Minibinder design against an ArsR family transcriptional regulator from Bacteroidota

Target sequence: MGVTKTGKYTEEQSQLSNIFKVLGHPARLANLQVIIDRHSCICNDMVEKIGLAQPTISQHLSELKSIGLLKGSIKGKSQCYCIDEEAWSNIQTQFNAFFDQDVKTLC

Starting binder, 68 residues: SRKEILKWFDEAAADMKKQFSPDTARQIDEKAKKAKTLAEGMSEEQAQVIFGAFTFYLLDLLMKKRRG

The two are predicted to dock like this:
Amino acid sequence: MGVTKTGKYTEEQSQLSNIFKVLGHPARLANLQVIIDRHSCICNDMVEKIGLAQPTISQHLSELKSIGLLKGSIKGKSQCYCIDEEAWSNIQTQFNAFFDQDVKTLC
Amino acid sequence: SRKEILKWFDEAAADMKKQFSPDTARQIDEKAKKAKTLAEGMSEEQAQVIFGAFTFYLLDLLMKKRRG
Repeated sequence: MGVTKTGKYTEEQSQLSNIFKVLGHPARLANLQVIIDRHSCICNDMVEKIGLAQPTISQHLSELKSIGLLKGSIKGKSQCYCIDEEAWSNIQTQFNAFFDQDVKTLC
Repeated sequence: SRKEILKWFDEAAADMKKQFSPDTARQIDEKAKKAKTLAEGMSEEQAQVIFGAFTFYLLDLLMKKRRG
């Protein structure tokens, strides 16, 4: 939200910081780990069957989609969420460049 | 709270290590220790960002394992 107001960082650096703010909660780690472990998408109607029965799970998945880590898709009437492989690869490349230099640049 | 965020590093590392080789588990512990030390000297918001970066590191390791 406030990252574009500063104007001192590239848009990519600002997005990376925001992505990490969203990931900065154990629930996000747990949600994404399940999606990765399944090698497939997670749909809202399957949440209880796969051990993600949290009251706010739909909100968590939607937020991860809004920052670009997940893609939305529709299967029948269900909202489904998949890893955005291209976005993931871009973040990985940016993250490795910063991590090789100094973690301080993320802040 | 920042104390809770610091605990998150330990919990995430302990859980994720179970899925990897001893060498990778050691790397995860080293990264967690380094990231935790940085977070201890930062604001709560900055510590959350550091945990987010650590979370991405862990998930990226898992992604690589699933692909290969």

The site is largely helical. Binder helix 3 lies across a hydrophobic surface that includes target F20, L23, L29, I36, W88 and F95, reaching target K21 and the G24–H25 loop at one end and target D37 and H39 at the other. Binder helices 1 and 2 add peripheral contacts. All structures and outcomes here are computed predictions, untested by experiment. Every mutation is in the binder and is made on the running best, initially the starting design.

Candidate 1. A53P, F56L and R66Y alter helix 3, where A53 touches target F20, F56 sits among target F20, W88, F95 and their neighbours, and R66 pairs with target D37. Together they are expected to weaken the complex greatly, and no reliable pose emerges. Proline may distort the helix and leucine may underfill the aromatic pocket, but their effects are not separated.

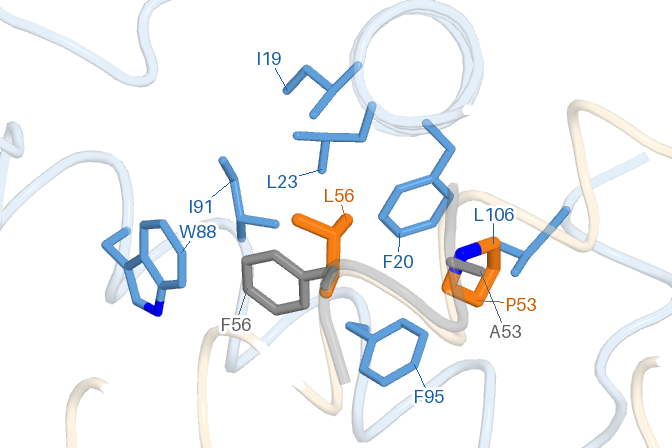
F56L and A53P overlaid on the earlier pose near target F20, W88 and F95, with old side chains gray, new ones orange and target residues blue. The close-ups each come from a single predicted structure, whose polar contacts are dashed; the discussion ignores those that don't recur across predictions.

Candidate 2. K31Q, V49I and R66H change residues that contact target F99, K21 and D37/H39, respectively. They make for a better predicted binder, which becomes the running best. Q31 only grazes target F99, I49 stays against target K21, and H66 trades the salt bridge for hydrogen bonds to target D37 and H39 and contact with I36. That closer fit may help, though no single mutation can be credited.

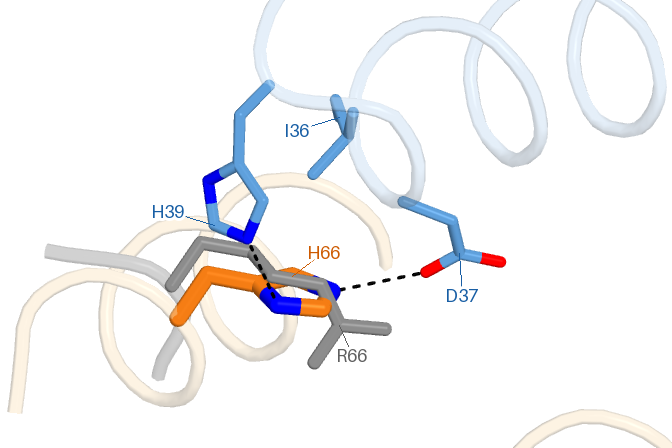
R66H beside target I36, D37 and H39.

Candidate 3. Q48E, L59I and R67W come together. Q48 hydrogen-bonds to the target K21 backbone, L59 nestles among target L29, L32, Q33, I36 and W88, and R67 forms a salt bridge with target E85. Carrying these mutations, the binder is predicted to bind far worse than the running best. Its placement becomes uncertain, possibly because β-branched isoleucine fits poorly or the salt bridge is missed.

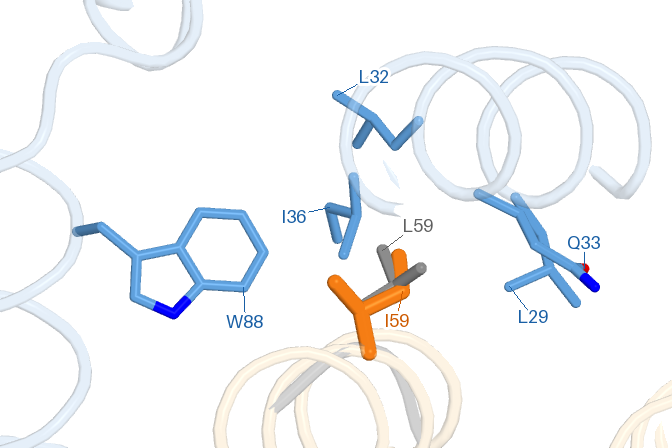
L59I overlaid on the earlier pose among target L29, L32, Q33, I36 and W88.

Candidate 4. Q48E alone replaces the amide that meets target G24 and the K21 backbone. The predicted change in binding is negligible, and the mutation is not kept. Glutamate cannot donate the hydrogen bond and only brushes target F20 and G24. That bond seems dispensable, which points to L59I, R67W or the combination in candidate 3.

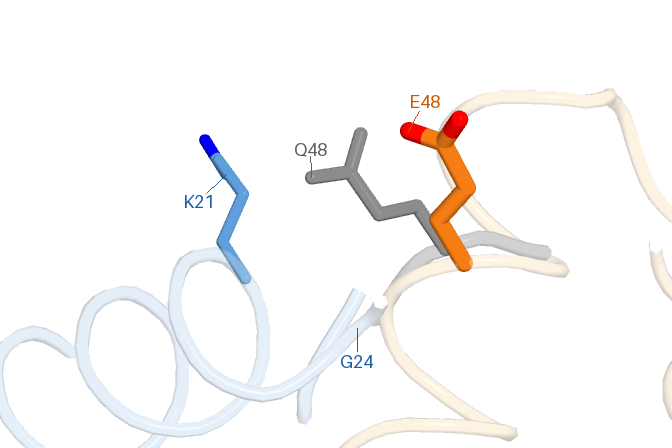
Q48E beside target K21 and G24.

Candidate 5. T55S removes a methyl group from a residue resting on target L29. It is expected to strengthen the complex and is carried forward. S55 touches both target L23 and L29, and binder L59 also reaches L23. The smaller side chain may let helix 3 settle more closely.

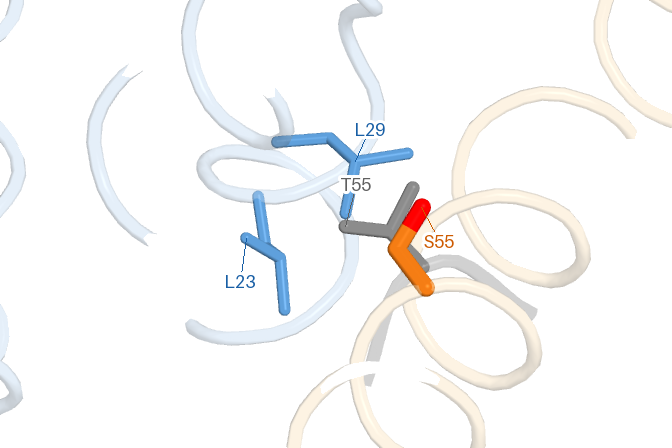
T55S beside target L23 and L29.

Candidate 6. A12I, Q48M and F54W affect a glancing contact with target L29, the bond to the target K21 backbone and packing against target F99, respectively. The set makes for a far worse predicted binder. I12 meets target L29 and M48 retains target G24, but W54 has no lasting partner, and binder S55 and L59 leave target L23. Added bulk may unseat helix 3.

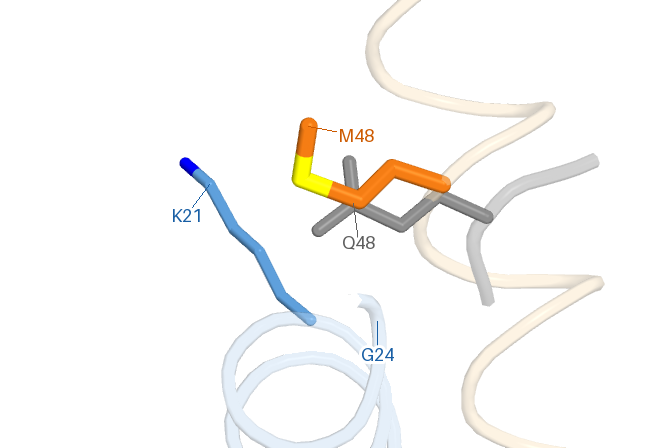
Q48M beside target K21 and G24.

Candidate 7. D60V, L62V and M63V replace an aspartate hydrogen-bonded to target W88 and Q92, a leucine against target Q33 and I36, and a methionine against target I36 and W88. With these valines, modelled binding falls far below that of the running best. V60 keeps only packing with target Q92, while V62 and V63 keep only target I36. Lost hydrogen bonds, shorter reach and valine's low helix propensity could all contribute.

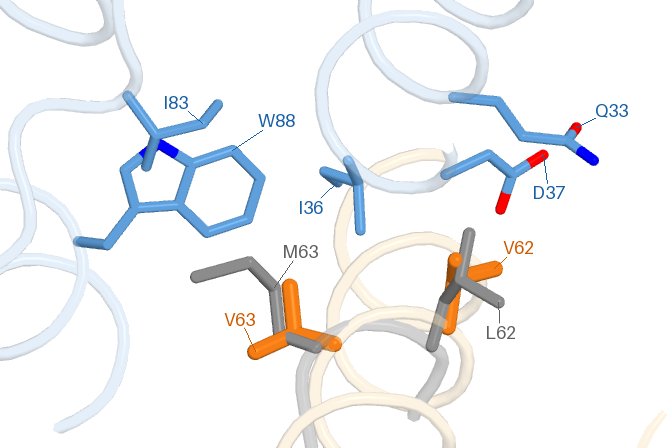
M63V and L62V near target Q33, I36 and W88.

Candidate 8. Q31K, I49A and H66R restore two starting residues and shorten a third. Q31 skims target F99 and D100, I49 leans on target K21, and H66 bonds to target D37 and H39. Predicted binding decreases. K31 makes no stable contact, A49 only grazes target F20, and R66 exchanges the hydrogen bonds for a salt bridge with target E85. Binder E45 and Q48 also lose contacts with target K21, so either end of helix 3 could be responsible.

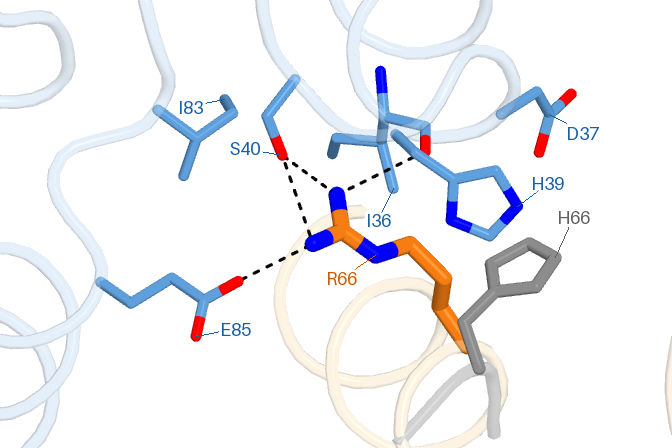
H66R near target I36, D37, H39 and E85.

Candidate 9. K33R, Q46G and D60S are combined. K33 has no regular target partner, Q46 lightly touches target C107, and D60 bonds to target W88 and Q92. The mutations are expected to weaken the complex. Neither R33 nor G46 engages the target, and S60 bonds only to W88. Losing target Q92 is a plausible cause, as is placing flexible glycine in a helix.

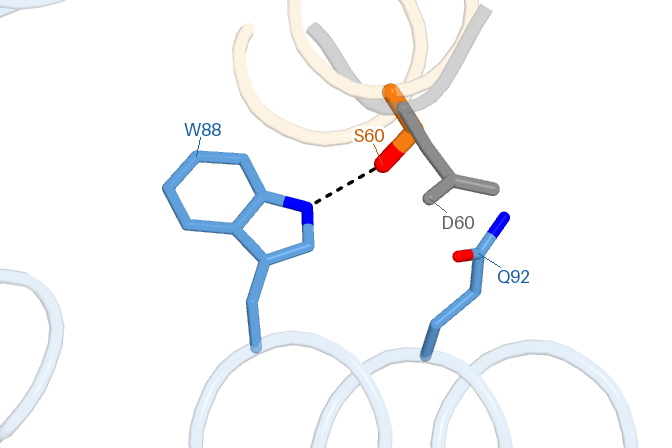
D60S beside target W88 and Q92.

Candidate 10. Q19N shortens a helix 1 residue in faint contact with target Q33 and D37. It makes for an essentially unchanged binder in the prediction and is not kept. N19 still brushes target Q33, suggesting that this edge position contributes little.

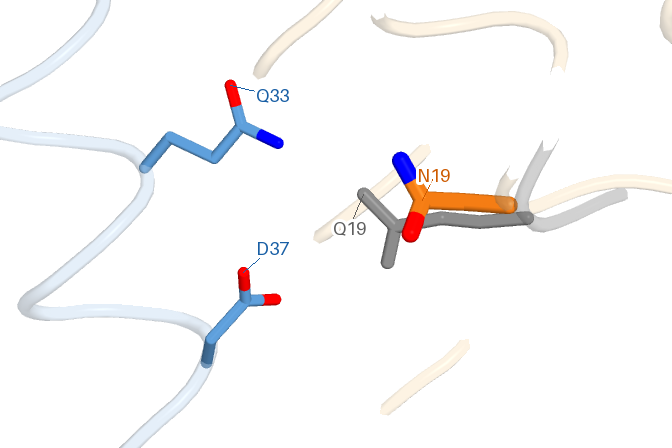
Q19N near target Q33 and D37.

Candidate 11. F51W enlarges the ring lying on target G24, H25 and P26. Carrying it, the binder is expected to bind worse than the running best. W51 adds contact with target L29 and a hydrogen bond to the target L23 backbone, but target K21 loses its salt bridge to binder E45 and its bond to binder Q48. Accommodating the indole may cost more than the new contacts return.

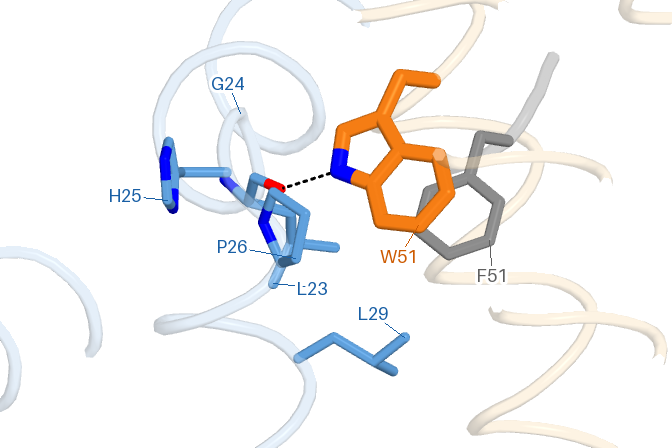
F51W against target L23, G24, H25, P26 and L29.

Candidate 12. L59G deletes the side chain surrounded by target L23, L29, L32, Q33, I36 and W88. Computed binding drops sharply, leaving no dependable pose. Glycine probably empties this hydrophobic pocket and loosens the helix. Along with candidate 3, this suggests that leucine's size, and perhaps its shape, matters here.

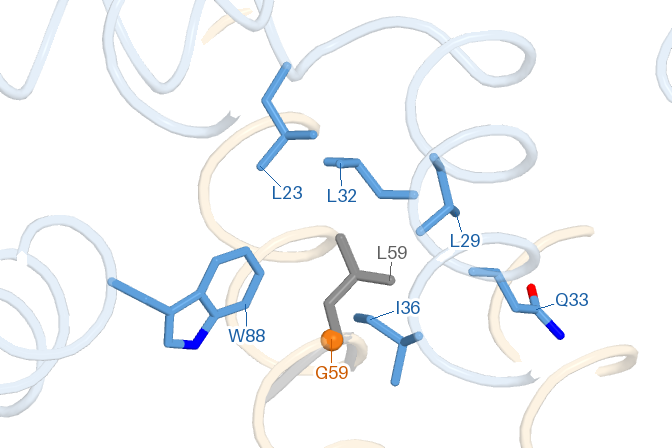
L59G overlaid on the earlier pose among target L23, L29, L32, I36 and W88.

Candidate 13. W8H puts a smaller, more polar ring where helix 1 meets target P26. It is expected to strengthen the complex and joins the running best. H8 retains that contact, while binder Q48 gains packing with target K21 and binder A53 with target F95. The benefit may be indirect, with less bulk on helix 1 letting helix 3 seat better.

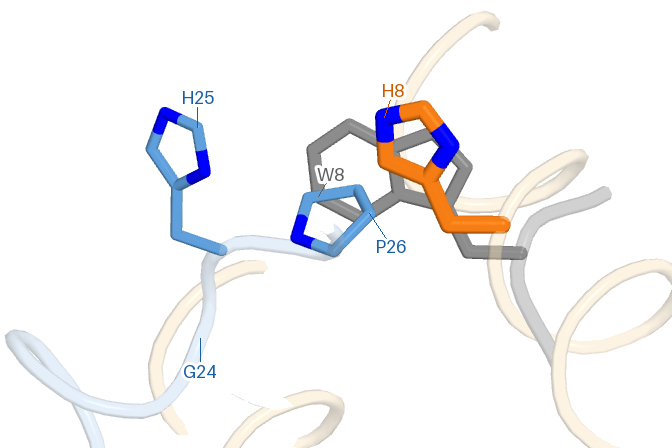
W8H beside target G24, H25 and P26.

Candidate 14. A53L enlarges a side chain facing target F20 and F95. It makes for a worse predicted binder. L53 touches the same rings, but binder L38 loses target V103, and binder M42 loses target K104 and C107. Leucine may act as a wedge, separating the target's C-terminal segment from the binder.

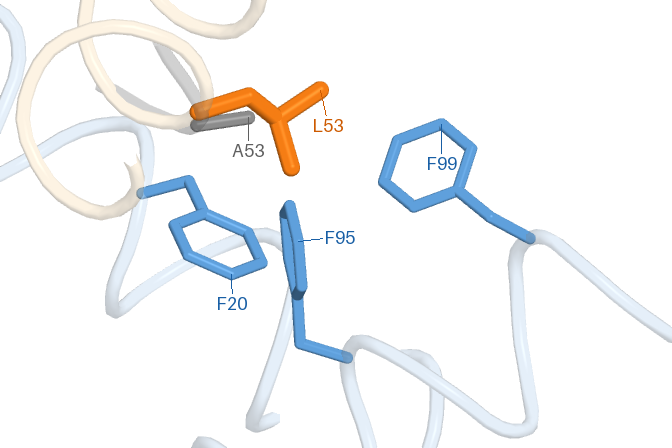
A53L near target F20, F95 and F99.

Candidate 15. G52S adds a side chain where helix 3 just skims target F20, L23 and G24. With serine, the binder is predicted to bind far worse than the running best and cannot be placed reliably. The helix probably passes too close to the target here to admit even this small side chain.

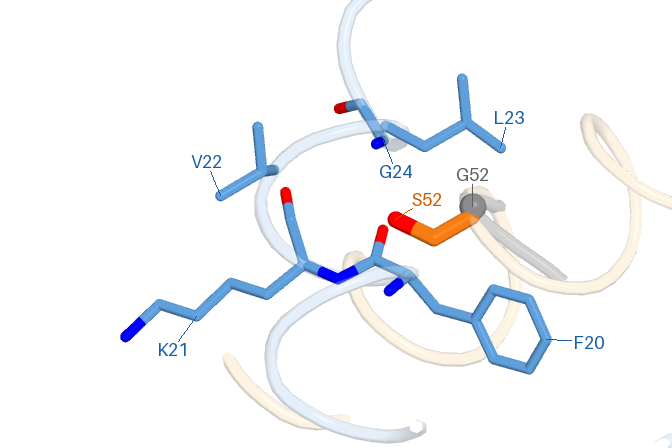
G52S overlaid on the earlier pose near target F20, L23 and G24.

Candidate 16. D60L replaces the carboxylate bonded to target W88 and Q92 with a hydrocarbon. The predicted change in binding is a decrease. L60 still touches target Q92 but forms neither hydrogen bond, and binder L38 and M42 lose contacts near the target's C-terminus. This single mutation supports a polar role for D60, consistent with candidates 7 and 9.

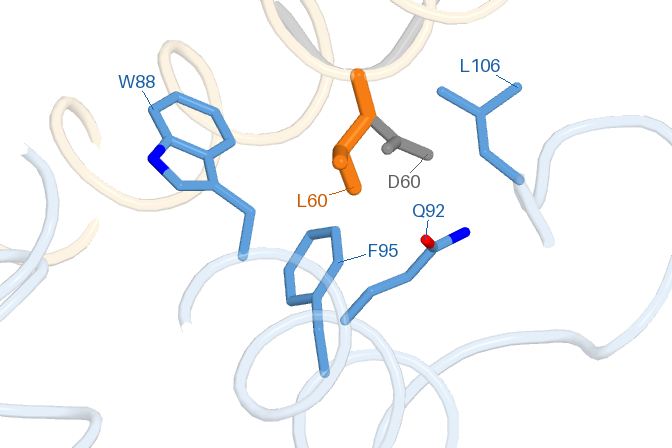
D60L near target W88, Q92, F95 and L106.

The best design overall is candidate 13, which carries W8H, K31Q, V49I, T55S and R66H. Its interface is modelled with confidence, and it is predicted to bind far better than the start.

Final sequence: SRKEILKHFDEAAADMKKQFSPDTARQIDEQAKKAKTLAEGMSEEQAQIIFGAFSFYLLDLLMKKHRG

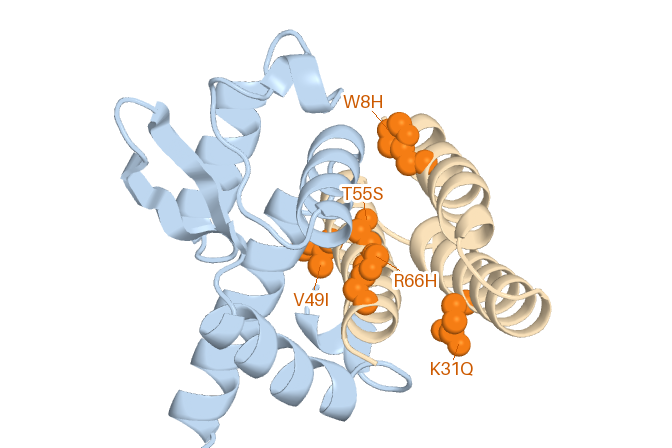
The final complex, with the target pale blue, the binder pale orange and side chains that differ from the start as orange spheres.

The predictions favor a closely seated helix 3 with a hydrophobic centre: binder L59 in the pocket around target L29, I36 and W88, and F56 among the target's aromatic rings, although F56 is never varied alone. Nearby, they favor small binder residues, namely G52, A53 and S55. Around target P26, binder H8 and F51 each fare better than tryptophan.

Toward the end of the helix, the favored design has hydrogen-bonding side chains: D60 for target W88 and Q92, and H66 for target D37 and H39. Long hydrophobic L62 and M63 cover target I36, while I49 and acidic E45 meet target K21 at the opposite end. Of these, only D60 is tested in isolation. The predictions argue against added bulk at binder positions 51 to 53, emptying the pocket at 59 and removing the polar group at 60, and more tentatively against proline or clustered valines in helix 3.